Biochemist: What are we starting from, and how does it sit?

Structural biologist: A 94-residue minibinder against a prevent-host-death family protein from Verrucomicrobiota. Every structure and outcome here is a computational prediction, with no assay behind it.

Biochemist: The target sequence is: MKPETFPLARGVPMELLTERGLNRSFIKVVEEHQRDGRPVVTRRDGKPAFVPAEELTEEVAEARRRIAELDEEIARYRCAPFSVNETPED

The starting binder is: SDEEIMELFRELARAKTRSEAKRLIAEFRERYGKEDPVARRVADKLSKHVSEFFAKGYSAADLRFVFRAILKAPPDPESVFTAALVVLEDYINA

Predicted structure:
């Protein structure tokens, strides 16, 4: 990890937007593969693995919860783009 | 094929200018899109989303940030391609 910069997209940390998009994408992939009867490619111990889409229900629920958390965090940056005298290090 | 699609994404993660990013997608389409409908669709969708991303004022460096993050996701081209479209849409609509 190289936290030397904290890039922003219209006042919102890009890491938050990217993570939200990745969670949204994961849900979309799982749901599409479930409709098509195709397994989802995931990582297991750093290697590709094929998992039946039906077995990822808990992971989809986690992704939805994380999206809700990220929506709240993103909204706080839009309402208050700077925290006075605070440095978000580590 | 799958490896050529993944290589395009890796090249986009290294593109130094907006023009280079657009050219990489156009060259991919020319090279593979005539004989491979999947490659053509990838190129067309990606070109549209990348153009909208740049039209919103994001830079090539912003695009590199996005693609570096996407390439940490699952290794298959379909999942990476879906992630690219969805993540770029989040930036476009932010």
């Amino acid at each position: 990890m190289k936290p030397e910069t904290f890039p922003l997209a219209r006042g919102v940390p890009m890491e938050l937007l990217t993570e939200r998009g990745l969670n949204r994408s994961f849900i979309k992939v799982v749901e599409e593969h479930q409709r098509d009867g195709r397994p989802v490619v995931t990582r297991r111990d750093g290697k590709p693995a094929f998992v039946p889409a039906e077995e990822l229900t808990e992971e989809v629920a986690e992704a939805r919860r994380r999206i809700a958390e990220l929506d709240e965090e993103i909204a706080r940056y839009r309402c208050a783009p700077f925290s006075v005298n605070e440095t978000p290090e580590d | 094929s799958d490896e050529e699609i993944m290589e395009l994404f890796r090249e986009l993660a290294r593109a130094k200018t907006r023009s280079e990013a657009k050219r990489l997608i156009a060259e991919f389409r020319e090279r593979y899109g005539k004989e491979d409908p999947v490659a053509r669709r990838v190129a067309d969708k990606l070109s549209k989303h990348v153009s909208e991303f740049f039209a919103k004022g994001y830079s090539a460096a912003d695009l590199r940030f996005v693609f570096r993050a996407i390439l940490k996701a699952p290794p298959d081209p379909e999942s990476v391609f879906t992630a690219a479209l969805v993540v770029l849409e989040d930036y476009i609509n932010a």

Structural biologist: The binder's fifth helix lies along a helical stretch of the target. Binder Thr82, Ala83, Val86 and Val87 cover the surface from target Thr18 to Val29, while binder Glu78 forms a salt bridge with target Arg38, and Asp90 with Arg20 and Arg24. Binder Asp62, Phe65 and Tyr91 gather around target Met14, and the loop carrying binder Pro75 and Asp76 rests against target strand residue Val41. We compare each mutant with the reference, the best design so far, initially this one.

Biochemist: What does p.Val86Ile do?

Structural biologist: It is computed to be unfavorable. In the fifth helix, isoleucine meets the same target residues as valine: Gly21, Arg24 and Ser25. Nearby, binder Thr82 gains contact with target Ser25, while binder Phe65 loses target Pro7. The extra carbon finds no new partner, but the contacts don't really explain the decline.

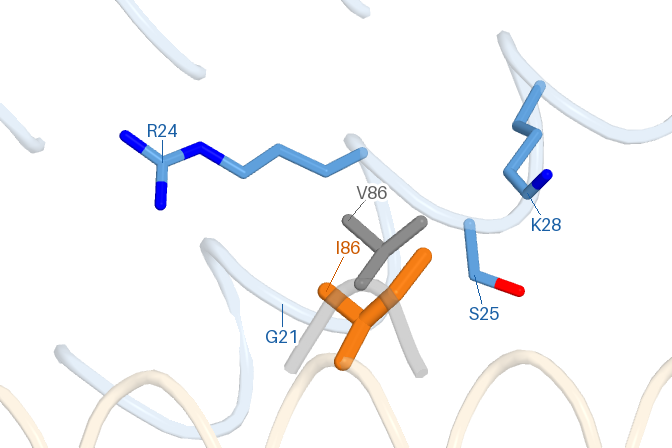
The binder's p.Val86Ile swap beside target Gly21, Arg24, Ser25 and Lys28, with the old side chain gray, the new one orange and target residues blue. Dashes in these pictures mark polar contacts in a single prediction; the text follows the consensus of the predictions, so the two can differ.

Biochemist: And p.Ile70Val, in the fourth helix?

Structural biologist: That swap is computed to be unfavorable. Either side chain only grazes target Leu22, so the interface offers little explanation. The missing carbon might matter to the binder's own packing.

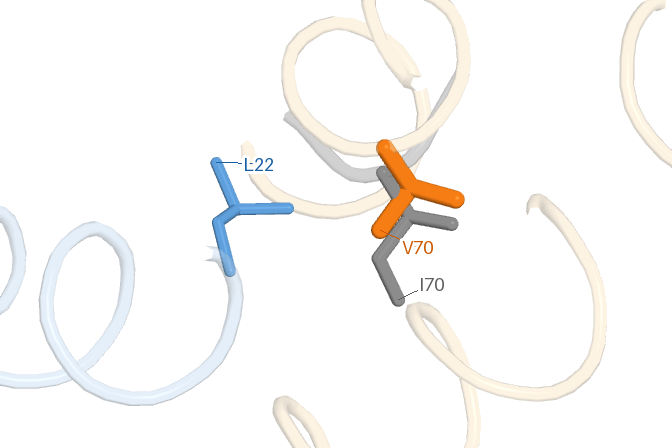
The p.Ile70Val swap near target Leu22.

Biochemist: How about an aromatic ring, p.Val86Phe?

Structural biologist: It is computed to be neutral. Phenylalanine keeps target Gly21, Arg24 and Ser25 and extends to Lys28, but binder Thr82 gives up Lys28 and meets Ser25. That looks like an exchange of contacts with no net gain. Since this ring is tolerated, size alone cannot account for the isoleucine result.

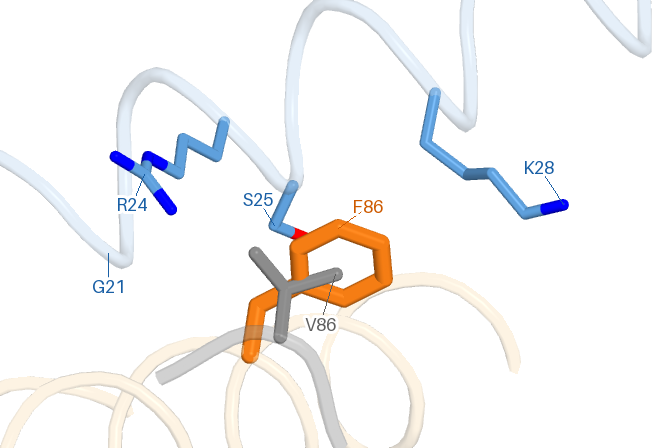
The p.Val86Phe swap with target Gly21, Arg24, Ser25 and Lys28.

Biochemist: What happens with p.Ala69Val/p.Tyr91Trp?

Structural biologist: The pair is computed to be unfavorable. In the fourth helix, Ala69 only brushes target Thr18 and Leu22, whereas valine sits against Thr18. In the fifth, tryptophan retains tyrosine's contacts with target Met14 and Leu17 and a hydrogen bond to Thr18, but loses Ala9 and the hydrogen bond to Met14's backbone. Two enlarged side chains may crowd this area, though neither can be blamed individually.

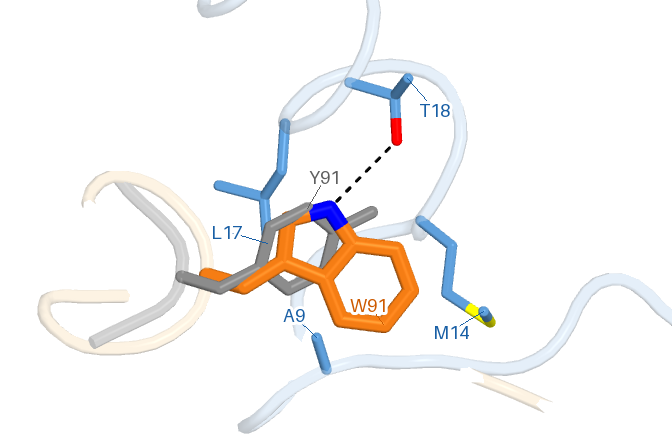
The p.Tyr91Trp swap with target Ala9, Met14, Leu17 and Thr18.

Biochemist: And p.Ala83His?

Structural biologist: The change is computed to be strongly unfavorable. Ala83, in the fifth helix, hydrogen-bonds through its backbone to target Ser25. Histidine also bonds to Ser25 and presses against it and Leu22, so the added contact is no guide to the outcome. My inference is that the helices approach too closely here to accommodate a polar ring comfortably.

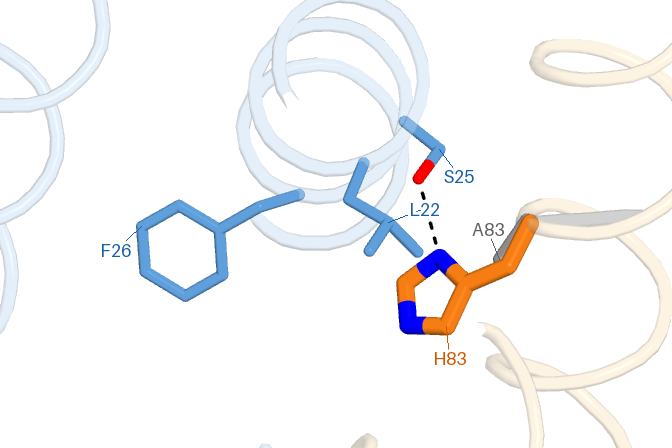
The p.Ala83His swap with target Leu22, Ser25 and Phe26.

Biochemist: What about p.Leu71Asn/p.Asp76Arg?

Structural biologist: This mutant is computed to be strongly unfavorable, and the binder shifts position. Neither residue at 71, in the fourth helix, makes lasting target contact. In the loop, Asp76 touches target Val41, whereas arginine meets Phe26, and the salt bridge from binder Glu78 to target Arg38 disappears. Reversing a charge near an arginine-rich surface could be responsible, but so could replacing a leucine that may support the binder's fold.

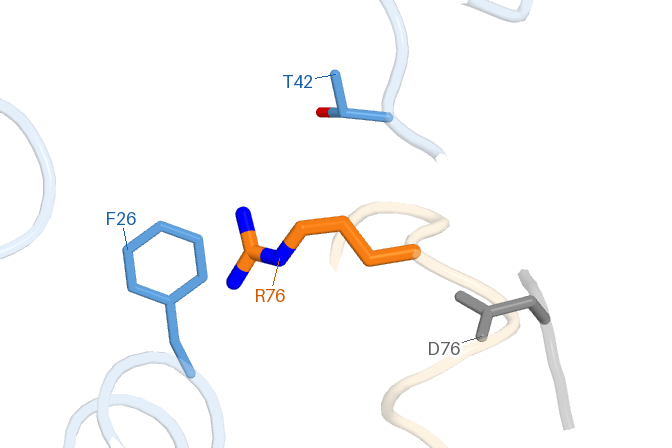
The p.Asp76Arg swap with target Phe26 and Thr42, the old binder laid onto the new pose.

Biochemist: How does p.Glu78Met/p.Val87Glu fare?

Structural biologist: It is computed to be strongly unfavorable, with no reliable placement of the binder, so I can only reason from the old contacts. Both sites are in the fifth helix. Glu78 lies near the like-charged target Glu32 but pairs with Arg38, which methionine cannot do. Val87 nestles against target Thr18, Gly21 and Leu22, where a carboxylate would probably be costly to bury. Either swap could be the cause.

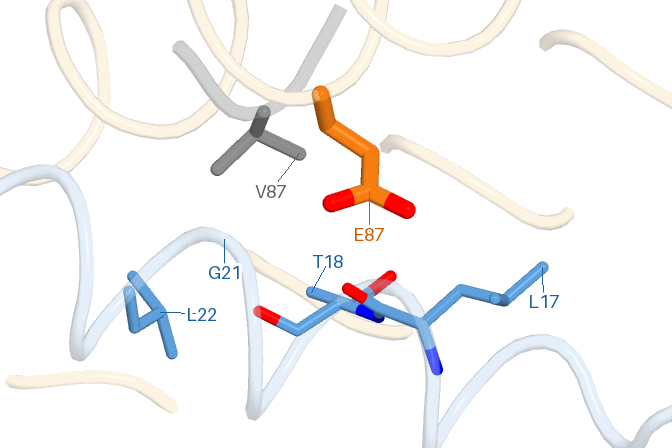
The p.Val87Glu swap with target Leu17, Thr18, Gly21 and Leu22.

Biochemist: And p.Asp76Tyr/p.Thr82Leu?

Structural biologist: Together they are computed to be strongly unfavorable, and the binding arrangement becomes uncertain. In the reference, Asp76 lies against target Val41, and Thr82 against Lys28 and Val29. Both replacements are larger and less polar, so they may not fit, but their effects cannot be separated.

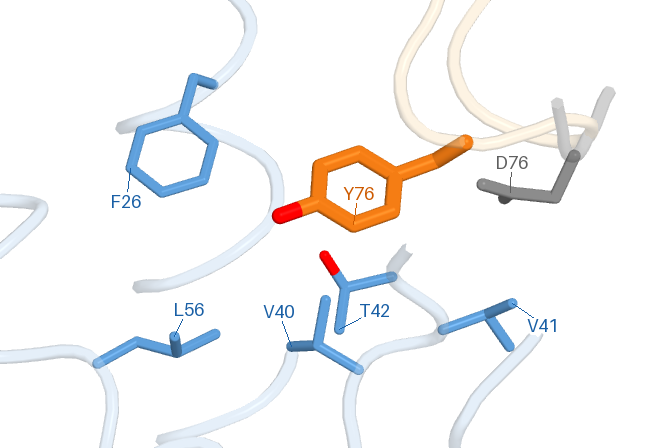
The p.Asp76Tyr swap with target Phe26, Val40, Val41, Thr42 and Leu56.

Biochemist: What does p.Thr82Ser/p.Tyr91Phe give?

Structural biologist: The result is computed to be neutral. Serine trades threonine's contacts with target Lys28 and Val29 for a hydrogen bond to Ser25. Phenylalanine lacks the hydroxyl, so the hydrogen bonds to target Met14 and Thr18 go, but its ring touches Ala9, Met14, Leu17 and Thr18. Those bonds appear dispensable, unless one swap is compensating for the other.

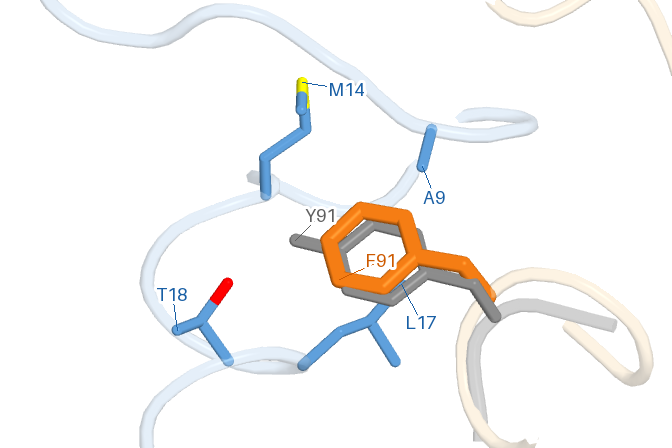
The p.Tyr91Phe swap with target Ala9, Met14, Leu17 and Thr18.

Biochemist: What about p.Asp76Glu, which keeps the charge?

Structural biologist: It is computed to be unfavorable. Glutamate still touches target Val41, but binder Glu78 loses both its salt bridge to target Arg38 and its proximity to Glu32. Aspartates often steady the start of a helix, so the longer side chain may set up the fifth helix less well.

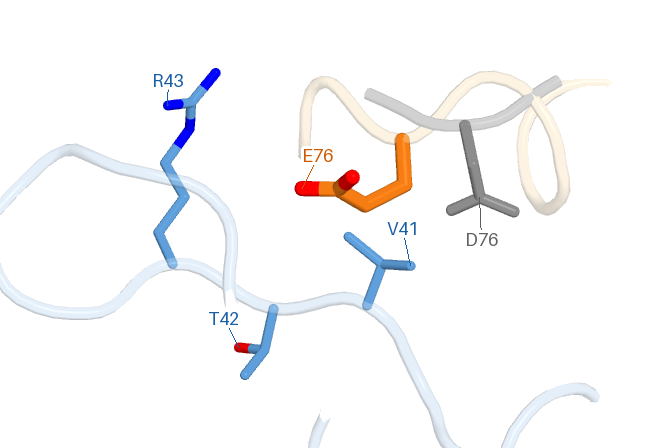
The p.Asp76Glu swap with target Val41, Thr42 and Arg43.

Biochemist: And p.Tyr58Leu/p.Asp90Tyr?

Structural biologist: This combination is computed to be strongly unfavorable, leaving no trustworthy model of the complex. In the reference, loop residue Tyr58 touches target Ala9, while Asp90 pairs with Arg20 and Arg24 and hydrogen-bonds to Gly21's backbone. Tyrosine cannot form those salt bridges, a plausible cause, although the leucine may contribute.

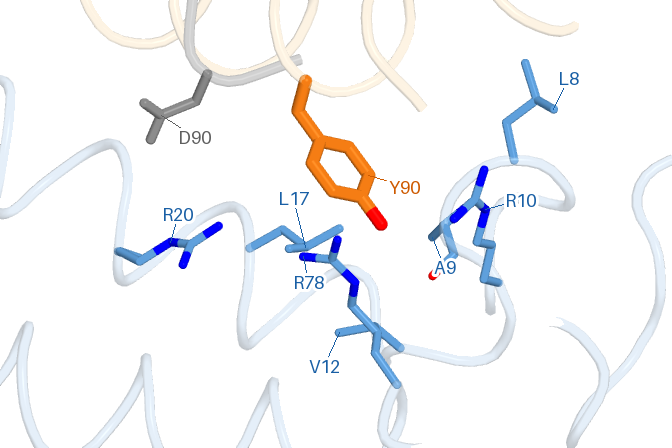
The p.Asp90Tyr swap with target Leu8, Ala9, Arg10, Val12, Leu17, Arg20 and Arg78.

Biochemist: How does p.Asp90Glu compare?

Structural biologist: It is computed to be favorable and becomes the reference. Glutamate gives up the hydrogen bond to target Gly21 but keeps the salt bridges to Arg20 and Arg24, and now lies against Leu17, Arg20, Gly21 and Arg24. The extra methylene seems to add packing while preserving the charge pairing. Glutamate also generally suits a helix better than aspartate.

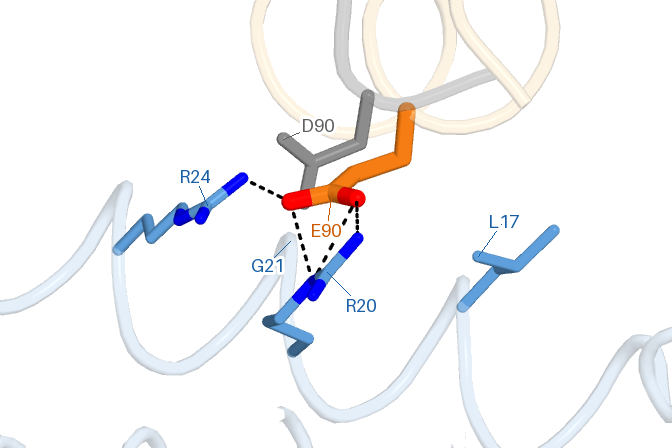
The p.Asp90Glu swap with target Leu17, Arg20, Gly21 and Arg24.

Biochemist: With Glu90 in place, what does p.Lys56Arg do?

Structural biologist: Its effect is computed to be neutral. In this reference, Lys56 in the third helix has no persistent target contact. Arginine comes near target Arg10, a like charge, while the backbone of binder Ala94 gains a hydrogen bond to Arg10. These may offset each other, or simply matter little at the interface's edge.

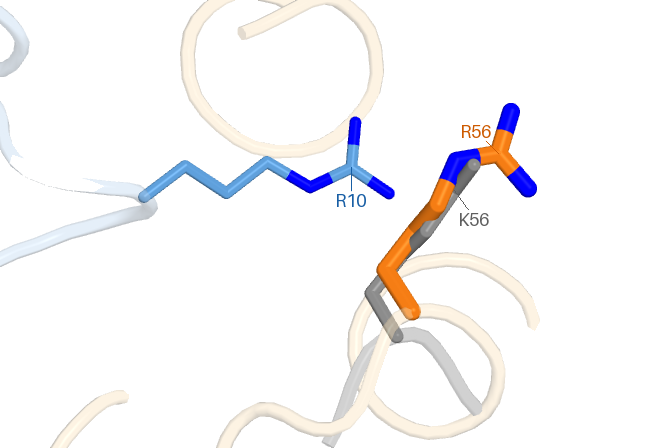
The p.Lys56Arg swap near target Arg10.

Biochemist: And p.Pro74Phe/p.Tyr91His?

Structural biologist: The pair is computed to be favorable, and both swaps join Glu90 in the reference. In the loop, Pro74 touches target Val41, whereas phenylalanine reaches Ser25 and Phe26, an aromatic partner. Histidine keeps target Met14, Leu17 and the hydrogen bond to Thr18, but loses the bond to Met14's backbone. Binder Tyr58, Phe65 and Ala94 gain contacts with target Met14, Thr18 and Ala9, respectively, while binder Ala73 and Ala83 lose backbone hydrogen bonds. The new aromatic contact is an appealing explanation, but this mutant cannot divide the credit.

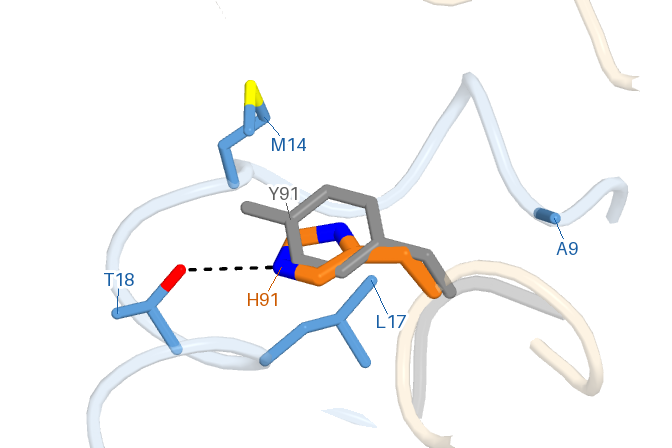
The p.Tyr91His swap with target Ala9, Met14, Leu17 and Thr18.

Biochemist: What happens with p.Phe74Asp?

Structural biologist: That is computed to be unfavorable. Aspartate loses target Ser25 and Phe26 and finds no stable partner. Binder Pro75 also loses target Val41, and binder Lys72 its backbone hydrogen bond to Arg43, despite some gains elsewhere. This suggests the ring helps hold the loop against the target, though it tests phenylalanine against aspartate and not the original proline.

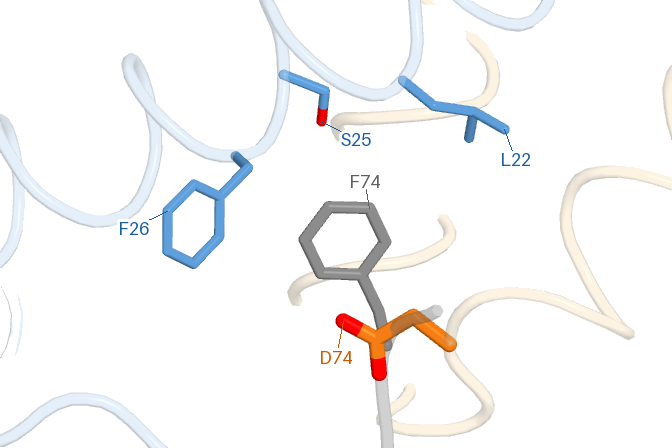
The p.Phe74Asp swap with target Leu22, Ser25 and Phe26.

Biochemist: How about p.Lys72Gln/p.Pro75Val?

Structural biologist: The outcome is computed to be neutral. At the end of the fourth helix, glutamine keeps lysine's hydrogen bond to target Arg43, which uses the binder's backbone and so needs no particular side chain. Valine, like proline, offers a compact nonpolar surface to target Val41, while exchanging Thr42 for Arg43.

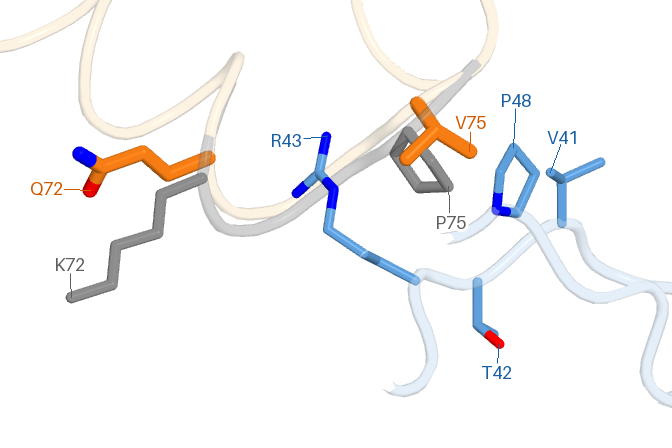
The p.Pro75Val and p.Lys72Gln swaps with target Val41, Thr42, Arg43 and Pro48.

Biochemist: And p.His91Phe?

Structural biologist: It is computed to be neutral. Phenylalanine loses histidine's hydrogen bond to target Thr18, but touches that residue and Ala9 as well as Met14 and Leu17. Nonpolar contact apparently substitutes for the bond, so histidine is not uniquely suited here.

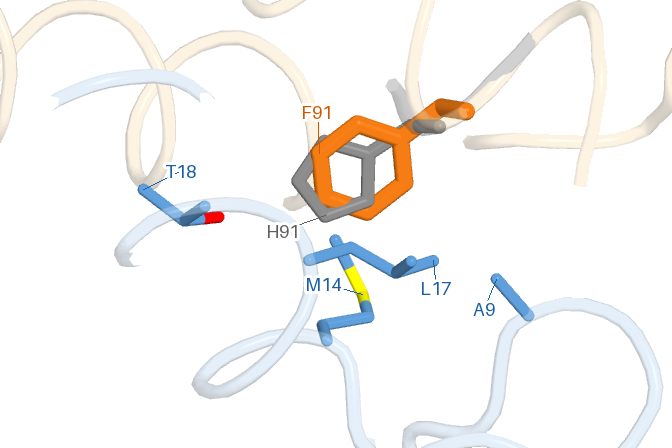
The p.His91Phe swap with target Ala9, Met14, Leu17 and Thr18.

Biochemist: Which design comes out best overall?

Structural biologist: The one carrying p.Pro74Phe/p.Asp90Glu/p.Tyr91His. Relative to the start it is computed to be strongly favorable, and its interface is predicted with confidence.

Its sequence is: SDEEIMELFRELARAKTRSEAKRLIAEFRERYGKEDPVARRVADKLSKHVSEFFAKGYSAADLRFVFRAILKAFPDPESVFTAALVVLEEHINA

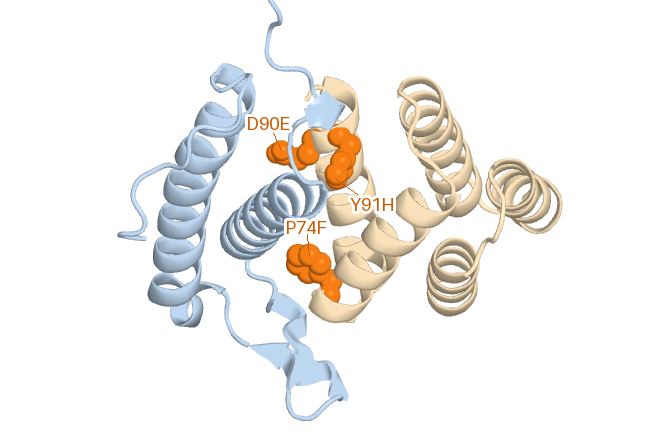
The whole final complex, with the target pale blue, the binder pale orange and side chains that differ from the start as orange spheres.

Biochemist: So what does this target want from a binder?

Structural biologist: The predictions favor a closely fitting helix over target Gly21 and Ser25, with small Ala83, nonpolar Val87, and valine or phenylalanine at 86. They favor acids facing the target's arginines: Glu90 for Arg20 and Arg24, and probably Glu78 for Arg38. Around target Met14, binder Tyr58, Asp62 and Phe65 supply contacts, and a single ring at 91 serves, with or without a hydrogen bond. The loop does best with Phe74 against target Phe26, a compact nonpolar residue at 75, and aspartate at 76.

They disfavor histidine at 83, isoleucine at 86, valine at 70, aspartate at 74 and glutamate at 76. Removing the arginine-facing acids, putting charge at 87, or adding bulk at 69, 76, 82 or 91 also looks risky, though that evidence comes from paired swaps.